Student: The site on this arginine repressor, from an unclassified Armatimonadota bacterium, has a phenylalanine on one of its strands. What surrounds it?

Target: MAILSEQRREVIRRLLASGQVKAQDDLVRMLKAQGYSATQSSISRDLRSLGAVRQNGRYVLPSRVSLPLGLDRSCVVAILPAGPHMLVVRTTIGSATRLALEVDNQGWEEVVGTVAGDDTIFIATPDAGAQTVLMKRLLPGVDRG

Starting minibinder: MSIYRVDFDDPEARRIMMEAVREFLEAFDELYAQASPERRRRFIRFLRLMLRLRRELRRREAQ

Modelled complex:
Amino acid sequence: MAILSEQRREVIRRLLASGQVKAQDDLVRMLKAQGYSATQSSISRDLRSLGAVRQNGRYVLPSRVSLPLGLDRSCVVAILPAGPHMLVVRTTIGSATRLALEVDNQGWEEVVGTVAGDDTIFIATPDAGAQTVLMKRLLPGVDRG
Amino acid sequence: MSIYRVDFDDPEARRIMMEAVREFLEAFDELYAQASPERRRRFIRFLRLMLRLRRELRRREAQ
């Protein structure tokens, strides 16, 4: 069922990000140690569903979750303040979850919380000054070299 | 799918998130009007996520 499968997939994402998964059996053992039901066939389906690939002898996600500190702002379509605490970021469809995770991974004090839909991110900011700083950080390619 | 990245155990974070949700809800009609027709349905789903977040924030405040 979708709820239990999504919880297990989230654990798989974290384990793959650790860089410690060399074989599917590693993942089976790690999931069982955390109390999840896991077989090689179910894990193989999860890995395909997540888009996991082998790189340098390890399973990794080519997804945004595996990035050390990347931030790809090219998906940003619009940034709309709606008050001193509320910033709406519109993205290309399907990009909002990835961008929100990348923003969270930056660890910026200007971000109090995020919520992501399909093409929209809500970002809460502590005040208008922090919001202005955050808007500058999210503008795609503007001040780049 | 939806992702919440909020420290629900930090009272200051909860307070700020609640103000941000209020600001979003006050601006909703304008934000919706600016959305393309194709994006408006997805924006309604996003509104539902924000209402769920508000409910969770209120629940955590009630202890």

Tutor: That is the target's Phe122, part of a hydrophobic patch with Met86 and Val115, near a loop carrying Asp118 and Asp119. The binder covers the site with two helices and a short strand. All structures and effects on binding here are computed judgments, not measurements. Each step mutates the binder and is compared with the best design so far.

Student: Is the interaction likely to be reinforced by serine in place of Met1?

Tutor: No, likely left as is. Neither residue at this end of the binder holds steady contact with the target, so we keep the starting design.

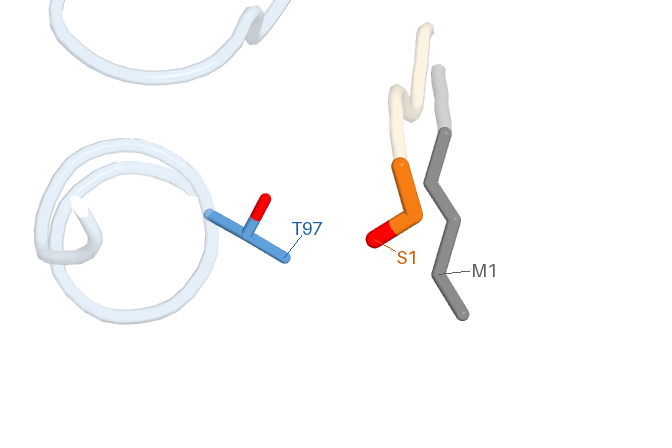
Serine in place of Met1 near Thr97, with the old side chain gray, the new one orange and target residues blue. These views use one predicted model apiece and draw its polar contacts as dashes; the description keeps to bonds found in a majority of the models.

Student: Does affinity rise or fall with serine in place of Arg5, valine in place of Ala27 and tyrosine in place of Arg39?

Tutor: Predicted affinity falls sharply, and no reliable pose emerges. Arg5 and Arg39 formed salt bridges with the target's Asp104 and Asp119, while Ala27 only grazed it. Removing those charges is a plausible cause, though no mutation is isolated.

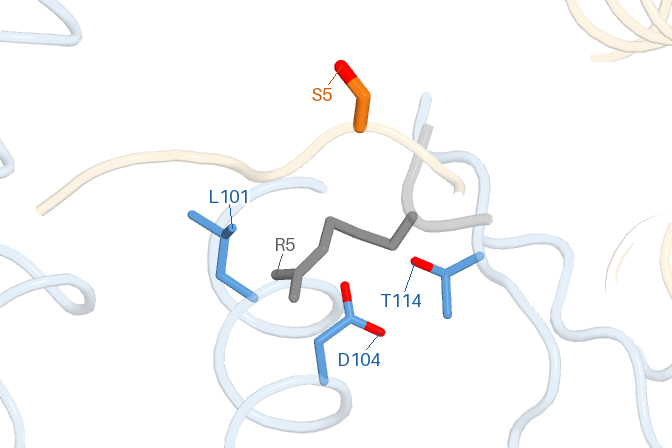
Serine in place of Arg5, with the target's Leu101, Asp104 and Thr114.

Student: Do aspartate in place of Glu23 and glycine in place of Arg42 make a weaker binder?

Tutor: Yes, weaker by prediction. The shorter Asp23 still hydrogen bonds to the backbone of the target's His85, but no longer reaches Met86. Glycine gives up Arg42's salt bridge to Asp119 and may also loosen the binder's second helix.

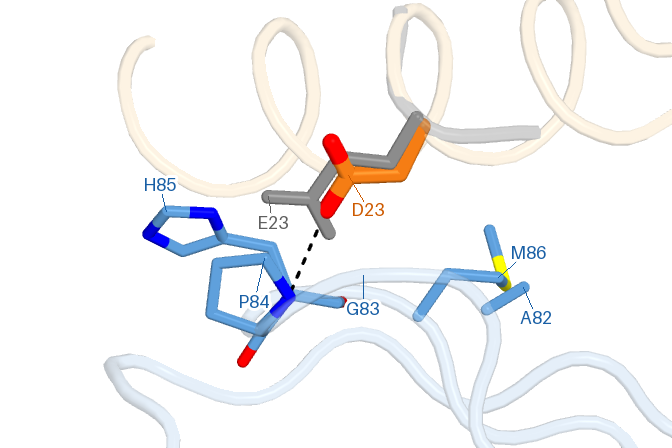
Aspartate in place of Glu23, with the target's Gly83, Pro84, His85 and Met86.

Student: Up, down or flat after tyrosine in place of Ala13 and glutamine in place of Phe46?

Tutor: Far down, in the prediction. Tyr13 rests on the target's Val112, but polar Gln46 keeps only Phe122 from the stretch the ring covered, which began at Val115. The binder's Arg5 also loses its backbone hydrogen bond to the target's Thr114.

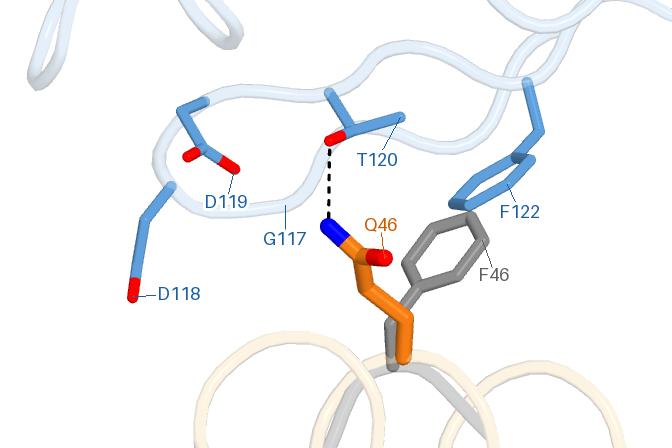
Glutamine in place of Phe46, with the target's Gly117, Thr120 and Phe122.

Student: Are asparagine in place of Arg45 and lysine in place of Leu53 likely to reinforce the interaction?

Tutor: No, likely badly undermined, with no dependable pose. Asparagine cannot replace Arg45's salt bridge to the target's Asp118, and lysine brings a charge toward its hydrophobic Val115 and Phe122. Either could be responsible.

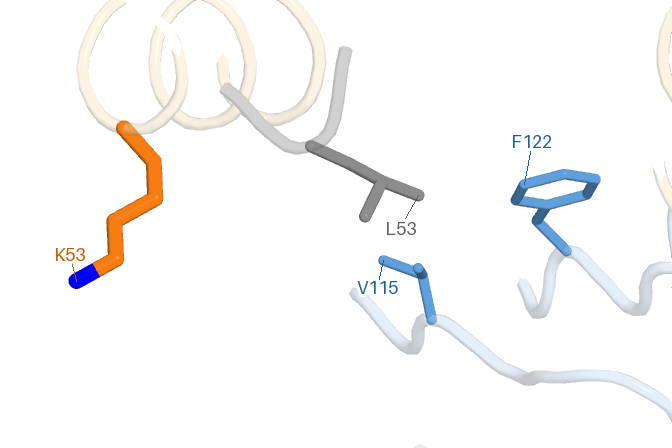
Lysine in place of Leu53, with the target's Val115 and Phe122.

Student: Does tryptophan in place of Arg42 gain or lose affinity?

Tutor: It is predicted to lose a great deal, and the binder cannot be placed with confidence. Arg42 lay against the target's Ile93 and paired with Asp119. This lone mutation suggests the acidic loop prefers a flexible, positive side chain to a bulky neutral ring.

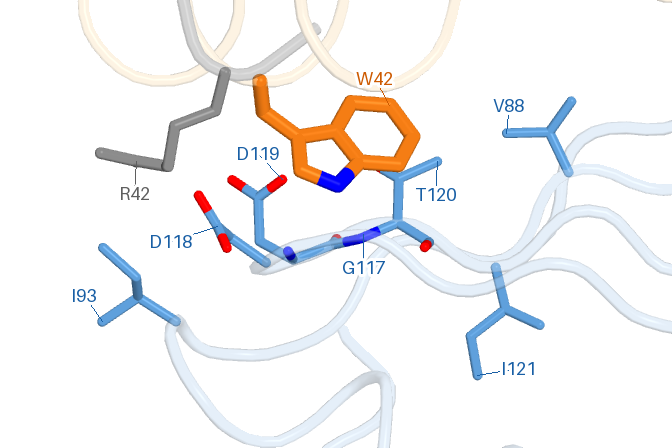
Tryptophan in place of Arg42, with the target's Ile93, Asp118 and Asp119.

Student: Is binding weaker with valine in place of Met1, isoleucine in place of Tyr4 and arginine in place of Leu53?

Tutor: Yes, the prediction is much weaker, without a trustworthy pose. Tyr4 and, lightly, Leu53 both touched the target's Val115. Putting a charge at position 53 again is a suspect, but the other mutations cloud the picture.

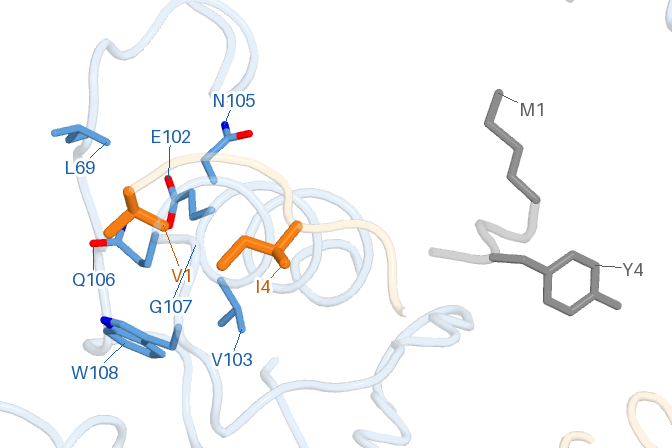
Isoleucine in place of Tyr4 and valine in place of Met1, with the target's Glu102, Asn105 and Trp108.

Student: Which way does binding go with threonine in place of Leu49?

Tutor: Up, by prediction, and this becomes the best design so far. Leucine sat against the target's Val115, whereas the smaller threonine only brushes it, so the contacts don't explain the gain.

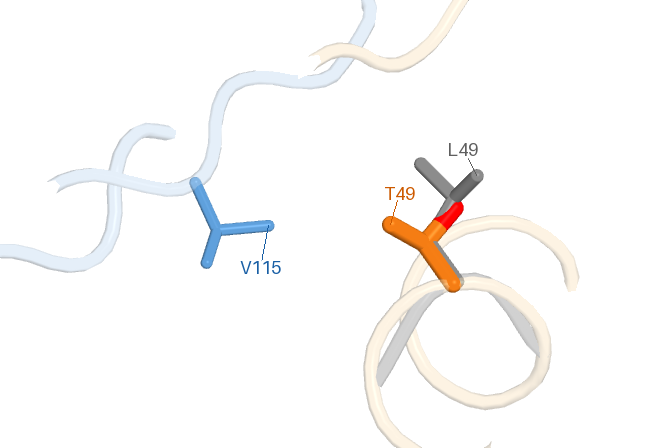
Threonine in place of Leu49, with the target's Val115.

Student: Will leucine in place of Phe8, isoleucine in place of Phe46 and glycine in place of Thr49 reinforce the interaction?

Tutor: No, they likely undermine it severely. Leu8 and Gly49 have no lasting contact with the target, and Ile46 keeps its Gly117 and Phe122 but lets go of Val115, Ala116 and Thr120. Together they may leave too little hydrophobic cover.

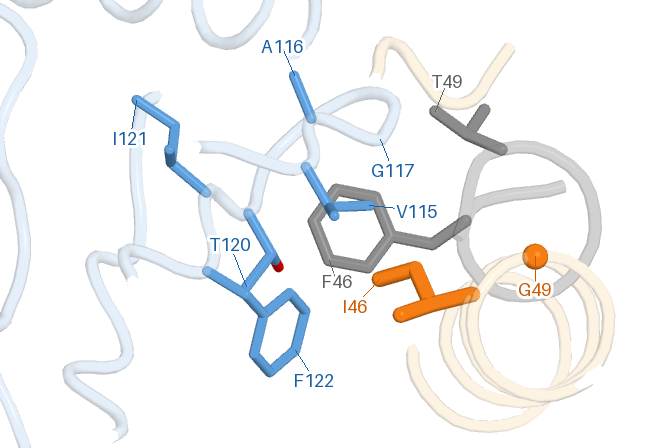
Isoleucine in place of Phe46 and glycine in place of Thr49, with the target's Val115, Gly117 and Phe122.

Student: Is affinity gained or lost with alanine in place of Phe46?

Tutor: Much predicted affinity is lost, and the pose becomes uncertain. A methyl group cannot span the target's surface from Val115 to Phe122 as the ring did, and in this design presumably nothing compensates.

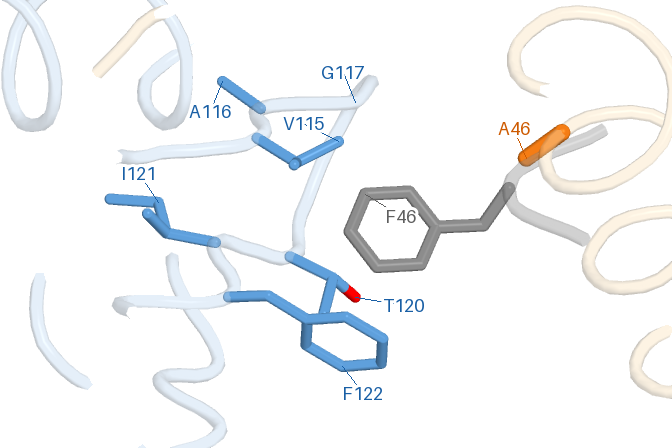
Alanine in place of Phe46, with the target's Val115, Thr120 and Phe122.

Student: Do aspartate in place of Glu23, leucine in place of Phe24 and leucine in place of Ala35 weaken binding?

Tutor: No, predicted binding is stronger, and all three carry forward. Asp23 keeps a hydrogen bond to the backbone of the target's His85, Leu24 nestles against Met86 and Phe122, and Leu35 reaches Arg90. The binder's Leu31 also meets the target's Leu80, and its Arg39 bonds to the backbone of the target's Thr91. This wider footprint may explain the shared gain.

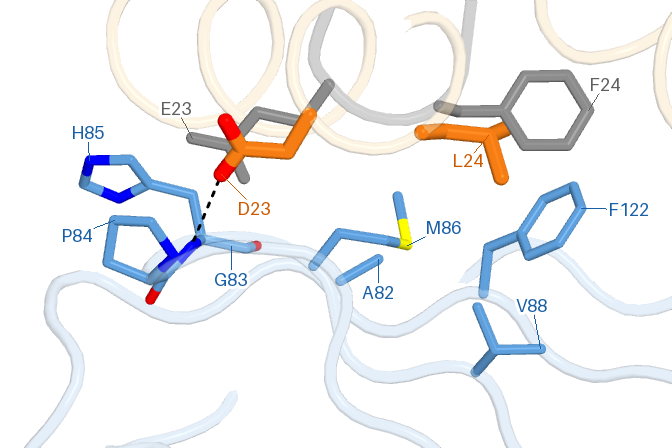
Aspartate in place of Glu23 and leucine in place of Phe24, with the target's His85, Met86 and Phe122.

Student: Up, down or flat after leucine in place of Met1, lysine in place of Arg39 and phenylalanine in place of Leu53?

Tutor: Steeply down, as modelled. Leu1 changes little and Phe53 leans on the target's Val115, but Lys39 loses arginine's bonds to Thr91 and Asp119 and sits near the like-charged Arg90. Positive charge alone may not suffice there.

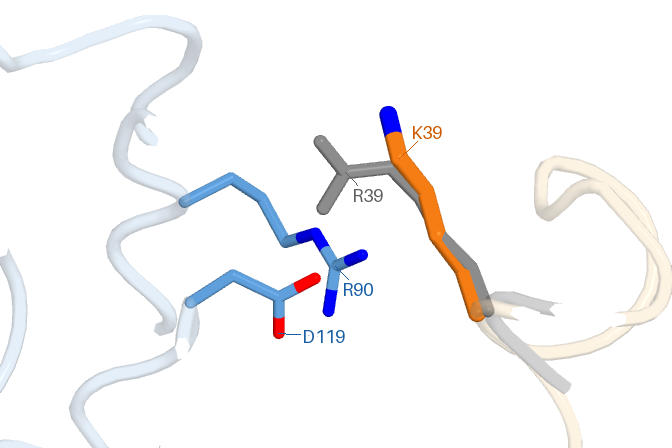
Lysine in place of Arg39, with the target's Arg90 and Asp119.

Student: Is the interaction reinforced by glutamate in place of Ala27, arginine in place of Gln34 and tyrosine in place of Phe46?

Tutor: No, likely greatly undermined, with no convincing pose. Gln34 hydrogen bonded to the target's Arg90, which another arginine could repel. The other two mutations add polar groups by the target's Ala82 and Phe122, so the cause stays open.

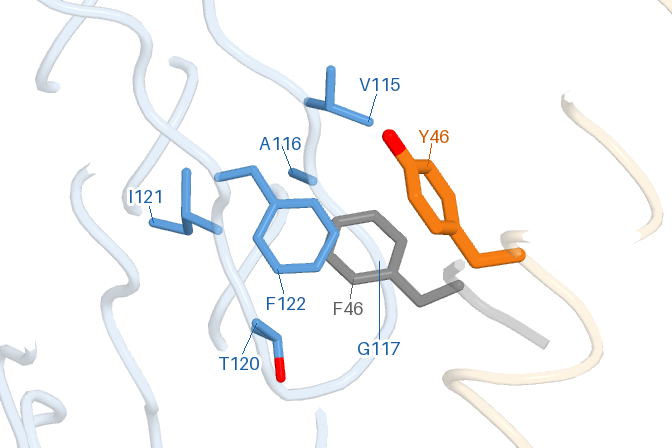
Tyrosine in place of Phe46, with the target's Val115, Thr120 and Phe122.

Student: Do phenylalanine in place of Tyr4 and tyrosine in place of Glu38 gain or lose affinity?

Tutor: They lose predicted affinity. Phe4 still lies on the target's Val115. Tyr38 settles on the target's Ile93, perhaps displacing the binder's Arg42, which leaves it. The binder's Arg45 also loses its salt bridge to the target's Asp118.

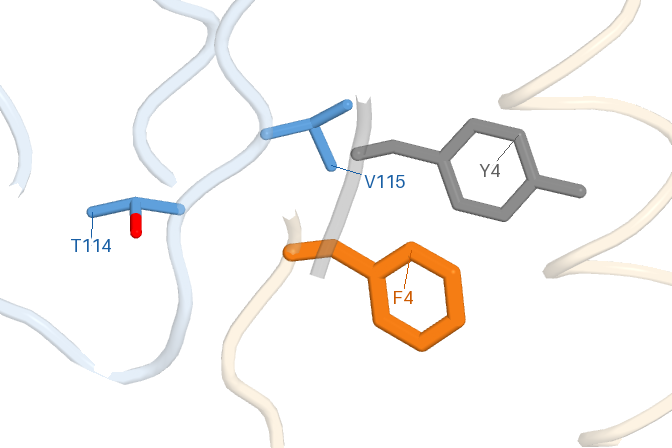
Phenylalanine in place of Tyr4, with the target's Thr114 and Val115.

Student: Is binding weaker with tyrosine in place of Met1, asparagine in place of Tyr4 and tyrosine in place of Phe46?

Tutor: No, predicted binding is about unchanged, so none is kept. Tyr1 only skims the target, and Asn4 trades contact with its Val115 for a backbone bond to Thr114. Tyr46 also leaves Val115 but hydrogen bonds to the Asp118 and Asp119 loop. New polar contacts may offset the lost packing.

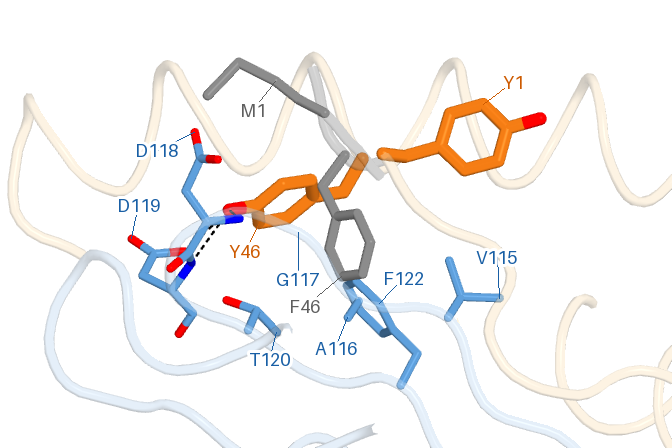
Tyrosines in place of Phe46 and Met1, with the target's Val115, Asp118, Asp119 and Phe122.

Student: Where does binding go after arginine in place of Ile44 and alanine in place of Phe46?

Tutor: Up, in the prediction, giving a new best design so far. Position 44 has no steady target contact either way, and Ala46 touches only the target's Phe122. But the binder's Phe43 now meets the target's Thr120, and Thr49 closes on Val115. Neighbors seem to compensate this time, though whether Arg44 or the mutations kept earlier allow that is unresolved.

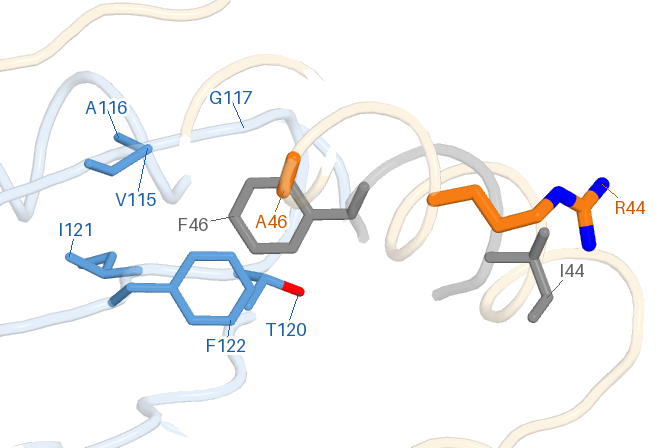
Alanine in place of Phe46 and arginine in place of Ile44, with the target's Val115, Thr120 and Phe122.

Student: Are valine in place of Glu19 and tyrosine in place of Leu53 likely to reinforce the interaction?

Tutor: No, likely heavily undermined. Val19 touches the target's His85 as glutamate did, and Tyr53 loses only a faint contact with Val115. The contacts don't account for so large a drop.

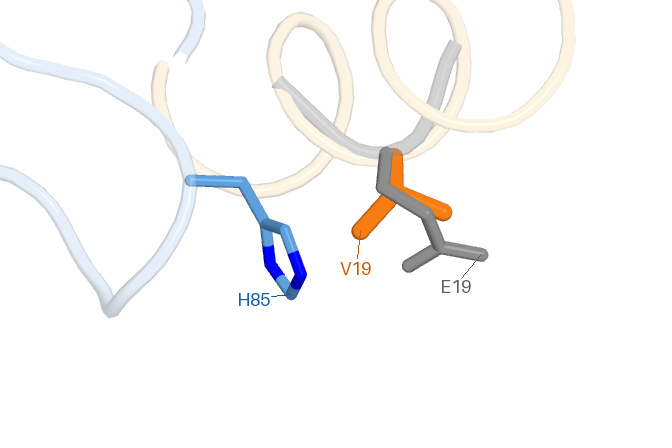
Valine in place of Glu19, with the target's His85.

Student: Does affinity change with glycine in place of Asp23 and phenylalanine in place of Arg45?

Tutor: Predicted affinity is roughly conserved, and neither is kept. The hydrogen bond to the target's His85 and Arg45's salt bridge to Asp118 disappear. The binder shifts, with Phe45 on the target's Gly117 and Ala27 on its Ala82, which may make up the difference.

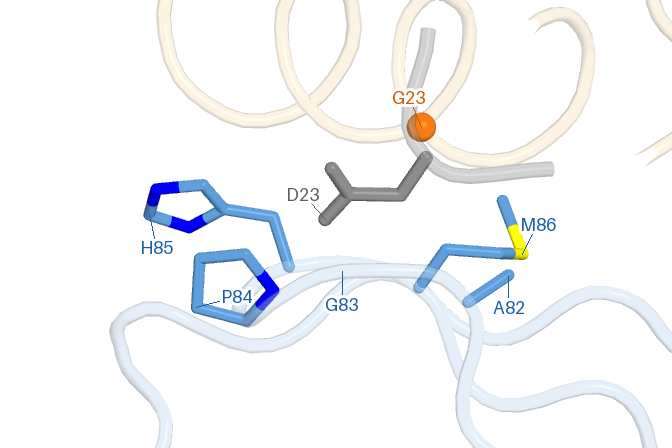
Glycine in place of Asp23, with the target's Ala82, Gly83 and His85.

Student: Do leucine in place of Ile3, tyrosine in place of Leu31 and phenylalanine in place of Ala46 make a weaker binder?

Tutor: Yes, far weaker by prediction. Leu3 loses the target's Thr97 and Leu101, and Tyr31 gains packing but drops a backbone bond to its Arg90. Phe46 regains broad contact, while Phe43 and Thr49 lose their hold on the target's Thr120 and Val115. The ring cannot be blamed alone.

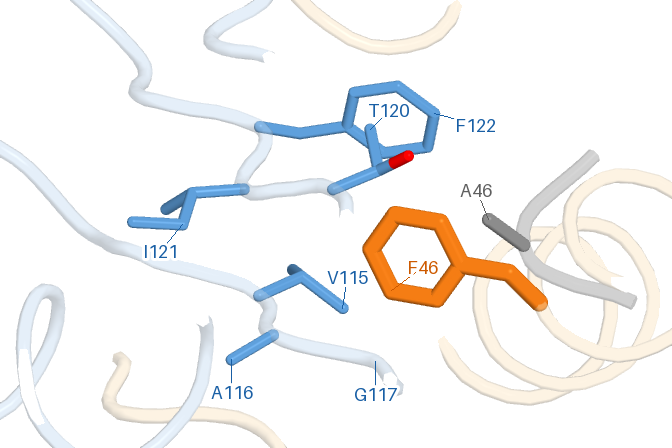
Phenylalanine in place of Ala46, with the target's Val115, Thr120 and Phe122.

Student: Which design comes out best overall?

Tutor: The one carrying Asp23, Leu24, Leu35, Arg44, Ala46 and Thr49. It is predicted to bind far better than the start, with a confidently modelled interface.

Final design: MSIYRVDFDDPEARRIMMEAVRDLLEAFDELYAQLSPERRRRFRRALRTMLRLRRELRRREAQ

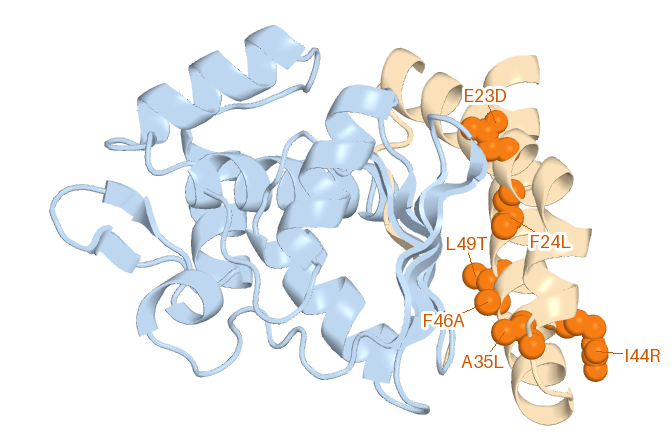
The final complex, with the target pale blue, the binder pale orange and side chains that differ from the start as orange spheres.

Student: So what does this target want from a binder?

Tutor: The predictions favor hydrophobic cover for the target's Met86, Val115 and Phe122, supplied by the binder's Tyr4, Leu24, Phe43 and Met50. Small residues suit position 49 and, in the later design, 46, where alanine alone did poorly earlier.

Around that patch, they favor arginines at binder positions 39 and 42 for the target's acidic loop, while Arg45 seems more negotiable. The binder's Ile3 and Arg5 bond to the target's strand backbone, with Arg5 also pairing with the target's Asp104. The binder's Asp23 meets the target's His85, and its Leu31, Gln34 and Leu35 gather around the target's Arg90.

They argue against tryptophan at 42 and, less firmly because the mutations came in groups, against replacing Arg39, adding positive charge beside the target's Arg90, or putting charged or aromatic residues at 53.